User: The target is a dynein light chain from Alveolata. What kind of site does the nanobody face?

Target: MGESSTSREFQLPAVVAKGVDMSRERAAFAVEAAKKGYIALLKNDLKYWQEAAQMLKEEFDASFGGSWHVIVGQHFGAYVTHEAKQMIYIAIGPVHFLIYRHG

Starting nanobody: QVQLVETGGGLVQPGGSLRLSCTASGFKFELASMNWVRQAPGKGLEWLSRIAPLVGSKKYADSVKGRFTISRDNAKNTLYLQMNSLQPDDTAVYFCAREKLGAPPGIGGLDSWGQGTQVTVSS

A model of the two together, with the target as the first chain:
């Protein structure tokens, strides 16, 4: 029969797509990948922001082709050229993910 | 100690199928990009396929695209390669390998290897 209701409570910060220039399906892929990267950082399974950025880049390169770029951090300014419909900006609590294709 | 152990190789007739497994230990499998590579008799290493850890994005060499399927089961720390429509030139030792975090794509970025499993395709 079913599992007890006393299971561990997991609290993720709200996931907010702050800027979307991307198809709905590809954006959903981005949110799922970013959530998993965030969880790995939260658990200290990844030591550096750039490790999460690289993992995300490799998922996007493999799934969608072209050259993807990923910036992960709490505070950054960015001014980038990107292909139309190939950019998303996600916040998960204080952590921001800029993901785009260019080149 | 990082350990990768391939199983499931054997003798199969042309047109047949095999499923290879690779059981991993000694690292966080769920965070690793995993690869299959093969070496035919007297030849160099040939990269076949890669599966990424976060959402399972897959890549294949042209020589196996459409016939081989890579998959993983993170709960079992196991990587799989389903091989269909096998032909004699698929005869090789098949290796699973872990990709070094931060390494560029390709065989040079694979830092841990199993001992391999023999696949022989012949009448």

Advisor: It faces a mostly helical surface and an adjoining loop, mixing hydrophobic side chains with several acidic ones. Every structure here, and every gain, loss or tie, is a computational estimate rather than a measurement. Numbering runs sequentially along each chain. Each variant is built on and compared with the reference, the best design so far.

User: What does F29I/V55L/S57T do?

Advisor: It is expected to hurt, so the start remains the reference. In CDR2, L55 reaches target K36, but T57 lacks serine's hydrogen bond to the target E59 backbone, and binder L54 loses its backbone bond to K36. Those losses may outweigh the added packing. Binder position 29 has no stable contact either way.

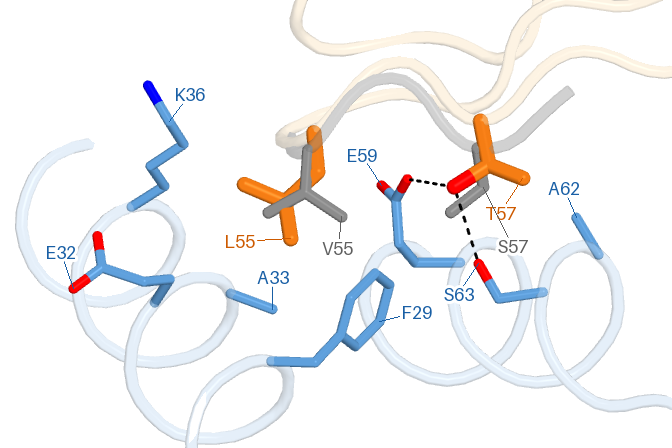
V55L/S57T is shown near target F29, K36, E59 and S63, with old side chains gray, new ones orange and target residues blue. Throughout, dashed lines are the polar contacts of just the one model drawn; only those that persist from model to model count as bonds in the text.

User: And S33R/R50H/A52Y?

Advisor: The prediction is about level, and the reference stays. The salt bridge to target E58 passes from binder position 50 to R33 in CDR1, while Y52 spreads over target E58, E59 and A62. Binder V55 and S57 stop resting against E59, so gains and losses may cancel.

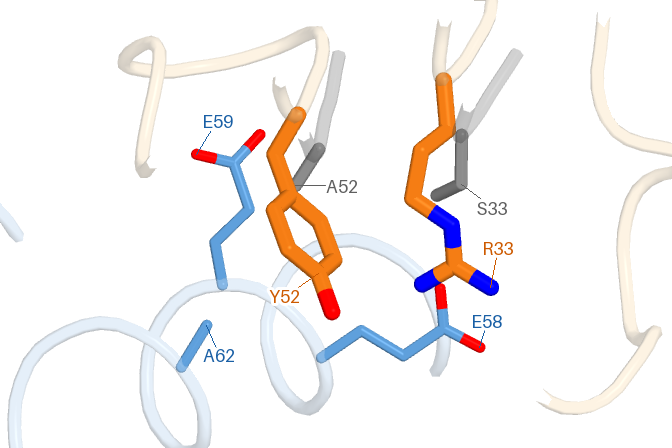
A52Y and S33R appear beside target E58, E59 and A62.

User: What about G102L in CDR3?

Advisor: It comes out far behind in the prediction and is dropped. Glycine's backbone hydrogen-bonds to target Q54, but the leucine variant cannot be placed reliably on the target, so contacts cannot explain the loss.

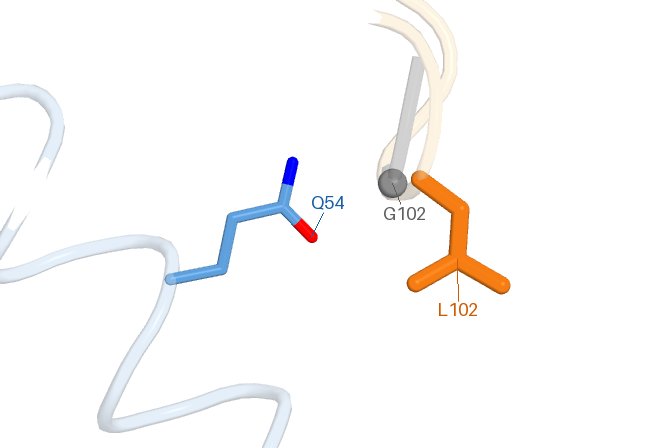
G102L is overlaid on the reference pose beside target Q54.

User: How does A52L fare?

Advisor: The modelled interaction gets stronger, making this the reference. In CDR2, alanine touches only target E59, whereas leucine also reaches E58, probably lying along the carbon stems of both glutamates. That seems to outweigh losing the bond from binder G102 to target Q54.

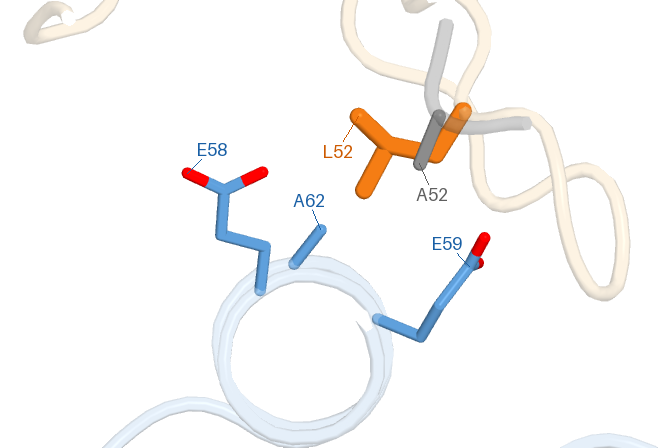
A52L is drawn with target E58, E59 and A62.

User: What happens with V55F/E99R/G102L?

Advisor: This variant comes out ahead in the prediction, and all three edits carry forward. F55 keeps valine's contacts with target F29, E32, A33 and E59 and adds K36. In CDR3, R99 turns a like-charge pairing with target E58 into a salt bridge, as binder R50 gives up its own. L102 lies against target Q50 and E51, its backbone bonded to Q54. No edit can take sole credit, but the effect of G102L evidently depends on its surroundings.

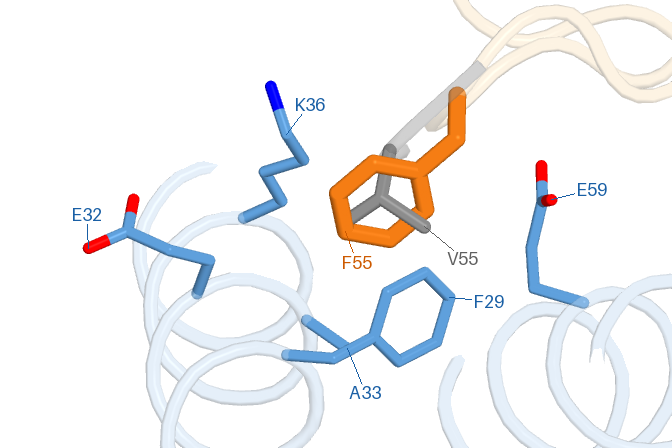
V55F is shown among target F29, E32, A33, K36 and E59.

User: What if L102G restores the glycine?

Advisor: The modelled interaction weakens, so leucine stays. The backbone bond to target Q54 survives, but the packing against Q50 and E51 disappears, and binder P53 leaves target M55. This single edit suggests that the leucine side chain contributes in the present background.

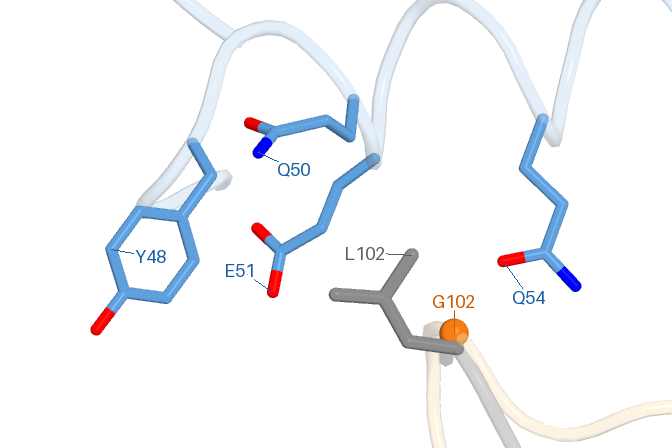
L102G appears beside target Y48, Q50, E51 and Q54.

User: How about K28R/F55W/S57W?

Advisor: It is expected to hurt badly and is discarded. R28 in CDR1 preserves the salt bridge to target D45. W55 loses contact with target K36 and its backbone bond to E59, while W57 exchanges a hydrogen bond to E59 for contacts with target A62 and S63. Two tryptophans may be too bulky for CDR2 to sit as before.

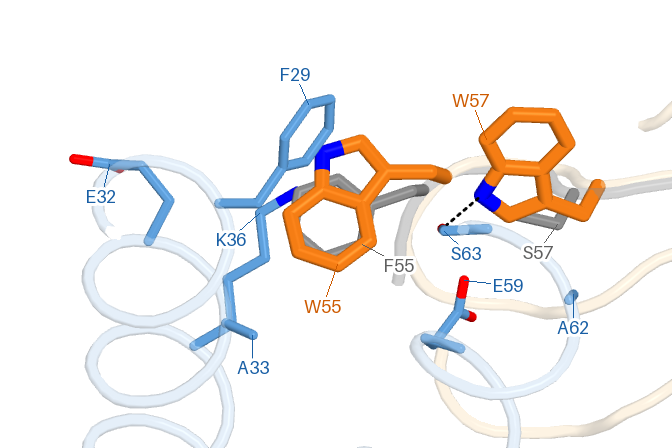
F55W/S57W is drawn with target F29, K36, E59, A62 and S63.

User: And L102Y?

Advisor: The modelled interaction gets much weaker, and the reference holds. Tyrosine retains target Q50 and the backbone bond to Q54 but loses E51, and binder P53 comes away from target M55. A flat, polar-tipped ring may fit less well than branched leucine, though the contacts do not explain why it fares worse than glycine.

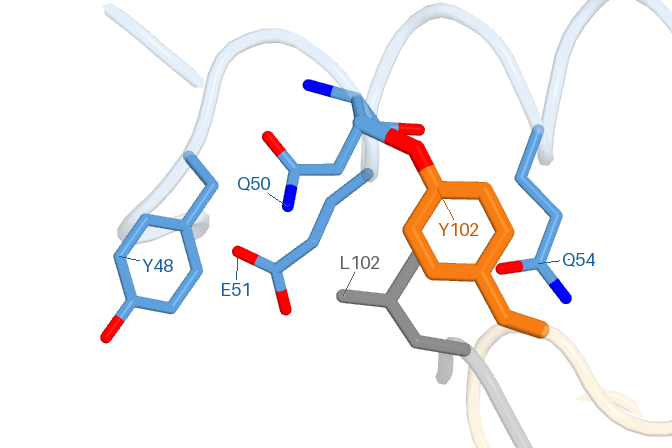
L102Y is shown near target Y48, Q50, E51 and Q54.

User: What does L52P/F55I do?

Advisor: It falls far behind in the prediction and is not kept. In the reference, both positions press against target E59, but the variant has no dependable pose to compare. Proline might distort CDR2, and isoleucine removes an aromatic face; their effects cannot be separated here.

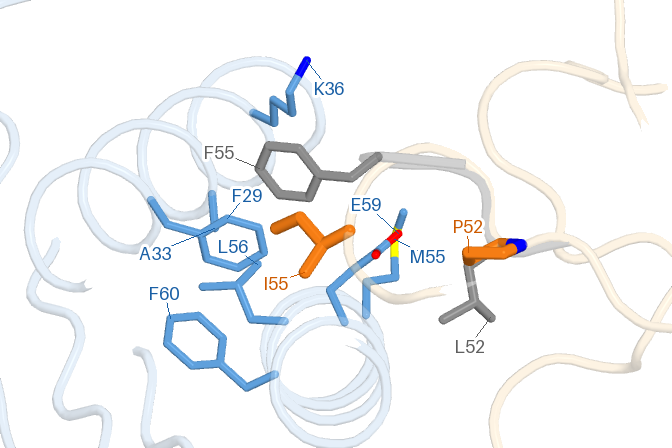
L52P/F55I is overlaid on the reference pose near target F29, A33, K36, M55 and E59.

User: What about L54F?

Advisor: It is expected to help and becomes the reference. This CDR2 position already touches target K36, M55 and E59, and phenylalanine adds G37 and L56. Because glycine has no side chain, target G37 plausibly leaves a hollow for the ring. The gain comes although binder K28 loses its salt bridge to target D45, and binder S57 its hydrogen bond to E59.

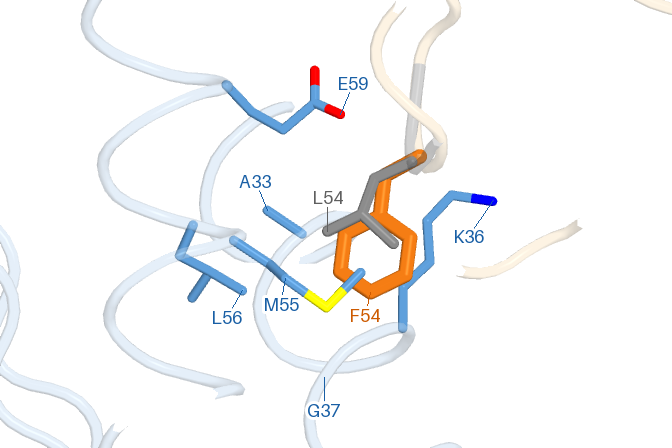
L54F appears among target A33, K36, G37, M55, L56 and E59.

User: How does E30D fare?

Advisor: The prediction is essentially unchanged, so E30 stays. Neither acid makes a lasting target contact from this CDR1 position, which is probably why shortening it matters little.

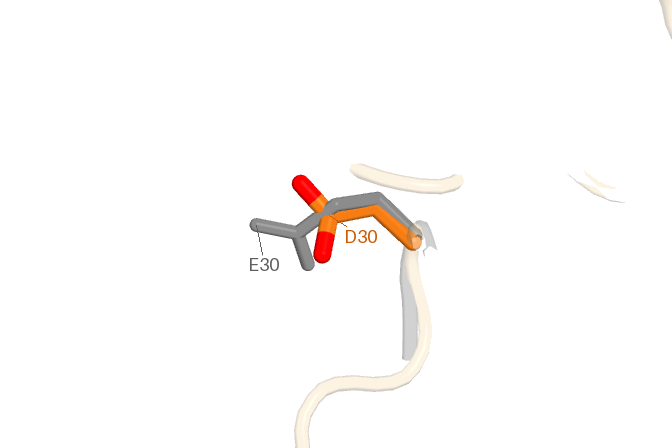
E30D is shown with no target residue close enough to draw.

User: And P53A/A103G?

Advisor: The pair comes out ahead in the prediction and joins the reference. In CDR2, proline rests against target M55, whereas alanine only grazes M55 and E59. In CDR3, position 103 loses a faint contact with target Q54. Binder K28 regains its salt bridge to target D45. Both edits allow more backbone freedom, which may let the loops settle, but their own contacts do not explain the gain.

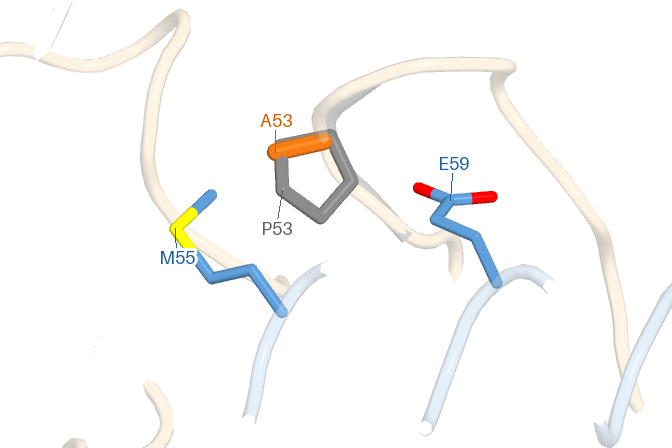
P53A is drawn beside target M55 and E59.

User: What happens with L52F/R99F?

Advisor: The modelled interaction gets weaker, and neither edit is kept. F52 adds target A62, but F99 merely brushes target Q54 and E58, and binder L31 loses target A40. A neutral ring cannot replace arginine's salt bridge to E58, which is a likely cost.

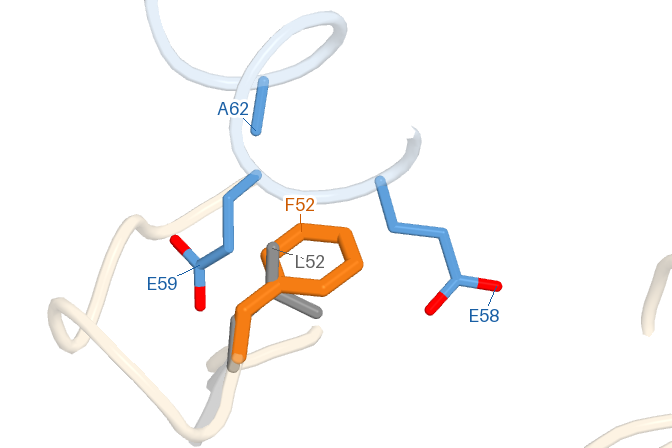
L52F appears with target E58, E59 and A62.

User: What about L52M/S57W?

Advisor: It lands far behind in the prediction, leaving the reference in place. M52 trades target E58 for A62. Where serine hardly reaches the target, W57 leans on A62 and S63 and hydrogen-bonds to S63. Binder L31 again loses target A40. Both variants containing W57 fare poorly, hinting that bulk is unwelcome there, although neither isolates it.

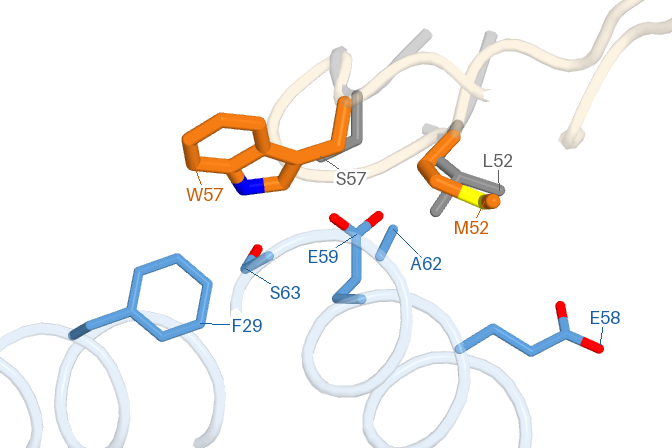
L52M/S57W is shown near target F29, E58, E59, A62 and S63.

User: What does F55I do alone?

Advisor: It is expected to hurt greatly, so phenylalanine stays. Isoleucine keeps target F29, E32, A33 and E59 but misses K36, and new backbone hydrogen bonds from binder F54, G56 and S57 do not compensate. The broad ring probably covers this helical patch better than a shorter, branched side chain.

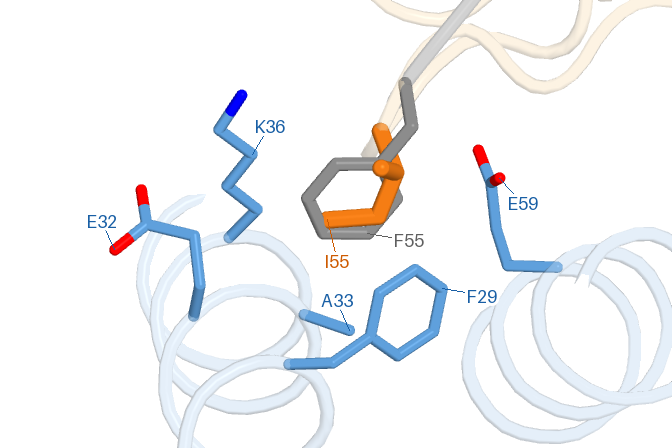
F55I is drawn among target F29, E32, A33, K36 and E59.

User: And R99S/L102G?

Advisor: The modelled interaction weakens sharply, and the reference is retained. Serine loses the salt bridge to target E58, while glycine gives up target Q50 and E51, keeping only the backbone bond to Q54. The drop exceeds that for L102G alone, suggesting that R99 matters too, though the reference has changed in between.

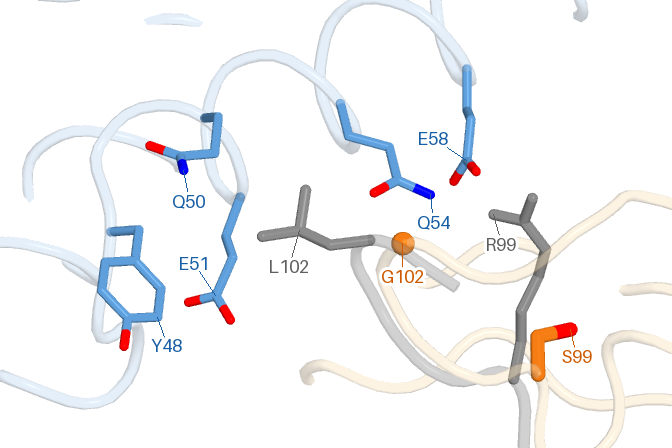
R99S/L102G appears beside target Y48, Q50, E51, Q54 and E58.

User: How does F54L/F55P fare?

Advisor: It comes out far behind in the prediction and is set aside. L54 no longer reaches target G37 or L56. P55 touches only target F29 and E59 and loses the backbone bond to E59, as fits proline's lack of an amide hydrogen. Removing both rings probably strips away much of CDR2's buried surface.

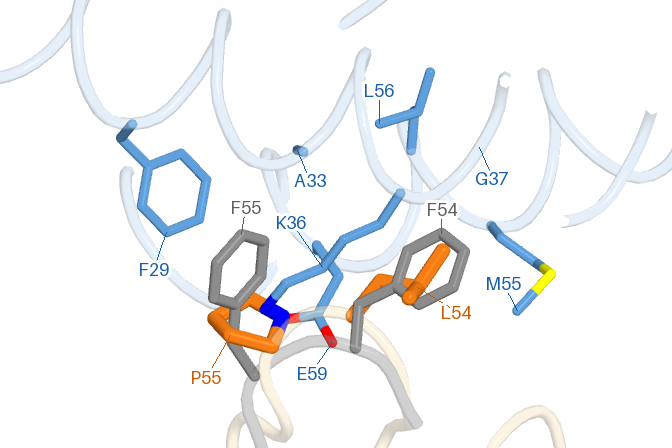
F54L/F55P is shown with target F29, A33, K36, G37, M55, L56 and E59.

User: What about L31H/F54Y/L101Y?

Advisor: This variant is expected to hurt a great deal and is not adopted. H31 in CDR1 gains a hydrogen bond to target D45 but loses M55, while Y101 in CDR3 adds target L46. Y54 loses packing against target G37, L56 and E59, perhaps because its hydroxyl suits that snug, nonpolar spot poorly. Binder L52 also leaves target E58, and binder F55 loses its backbone bond to E59. No single edit can be blamed.

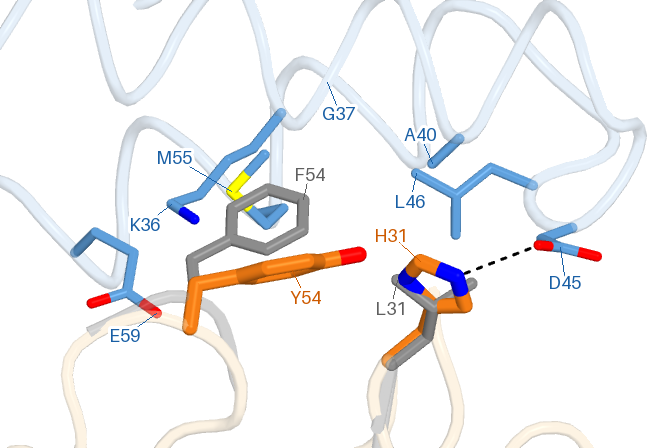
F54Y and L31H are drawn near target K36, G37, A40, D45, M55 and E59.

User: Which design is best overall?

Advisor: The current reference, carrying A52L/P53A/L54F/V55F/E99R/G102L/A103G, comes out far ahead of the start in the prediction, with a confidently modelled interface.

Its sequence is: QVQLVETGGGLVQPGGSLRLSCTASGFKFELASMNWVRQAPGKGLEWLSRILAFFGSKKYADSVKGRFTISRDNAKNTLYLQMNSLQPDDTAVYFCARRKLLGPPGIGGLDSWGQGTQVTVSS

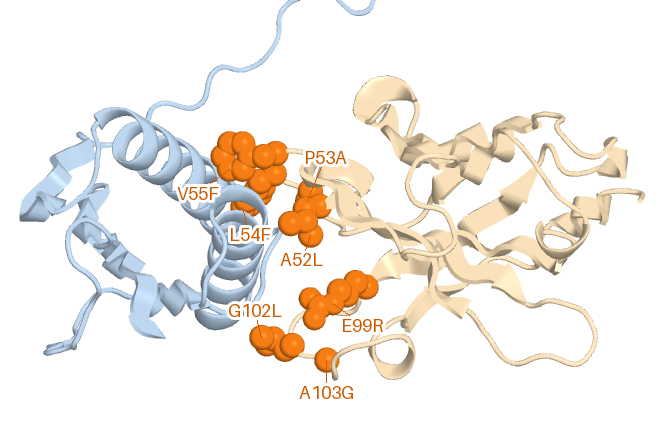
The whole complex shows the target in pale blue and the binder in pale orange, with side chains that differ from the start as orange spheres.

User: What does this target want from a binder?

Advisor: The predictions favor hydrophobic packing on the helices, supported by positive charges facing the acids. In CDR2, that means phenylalanine at 54, reaching target G37 and L56, and at 55, covering target F29, E32, A33 and K36, with both backbones bonded to target E59. Leucine at 52 lies along target E58 and E59.

In CDR3, they favor arginine at 99 opposite target E58 and, once the accompanying edits are present, leucine at 102 against target Q50 and E51. Binder L101 and L31 both touch target M55, and binder K28 pairs with target D45. Small residues at binder positions 53 and 103 are favored as a pair.

The predictions argue against isoleucine at binder position 55, and against tyrosine or a return to glycine at 102. Less directly, combined edits warn against tryptophan at 55 or 57, proline at 52 or 55, tyrosine at 54 and losing the positive charge at 99. Extra bulk is expected to help only where its shape fits the surface.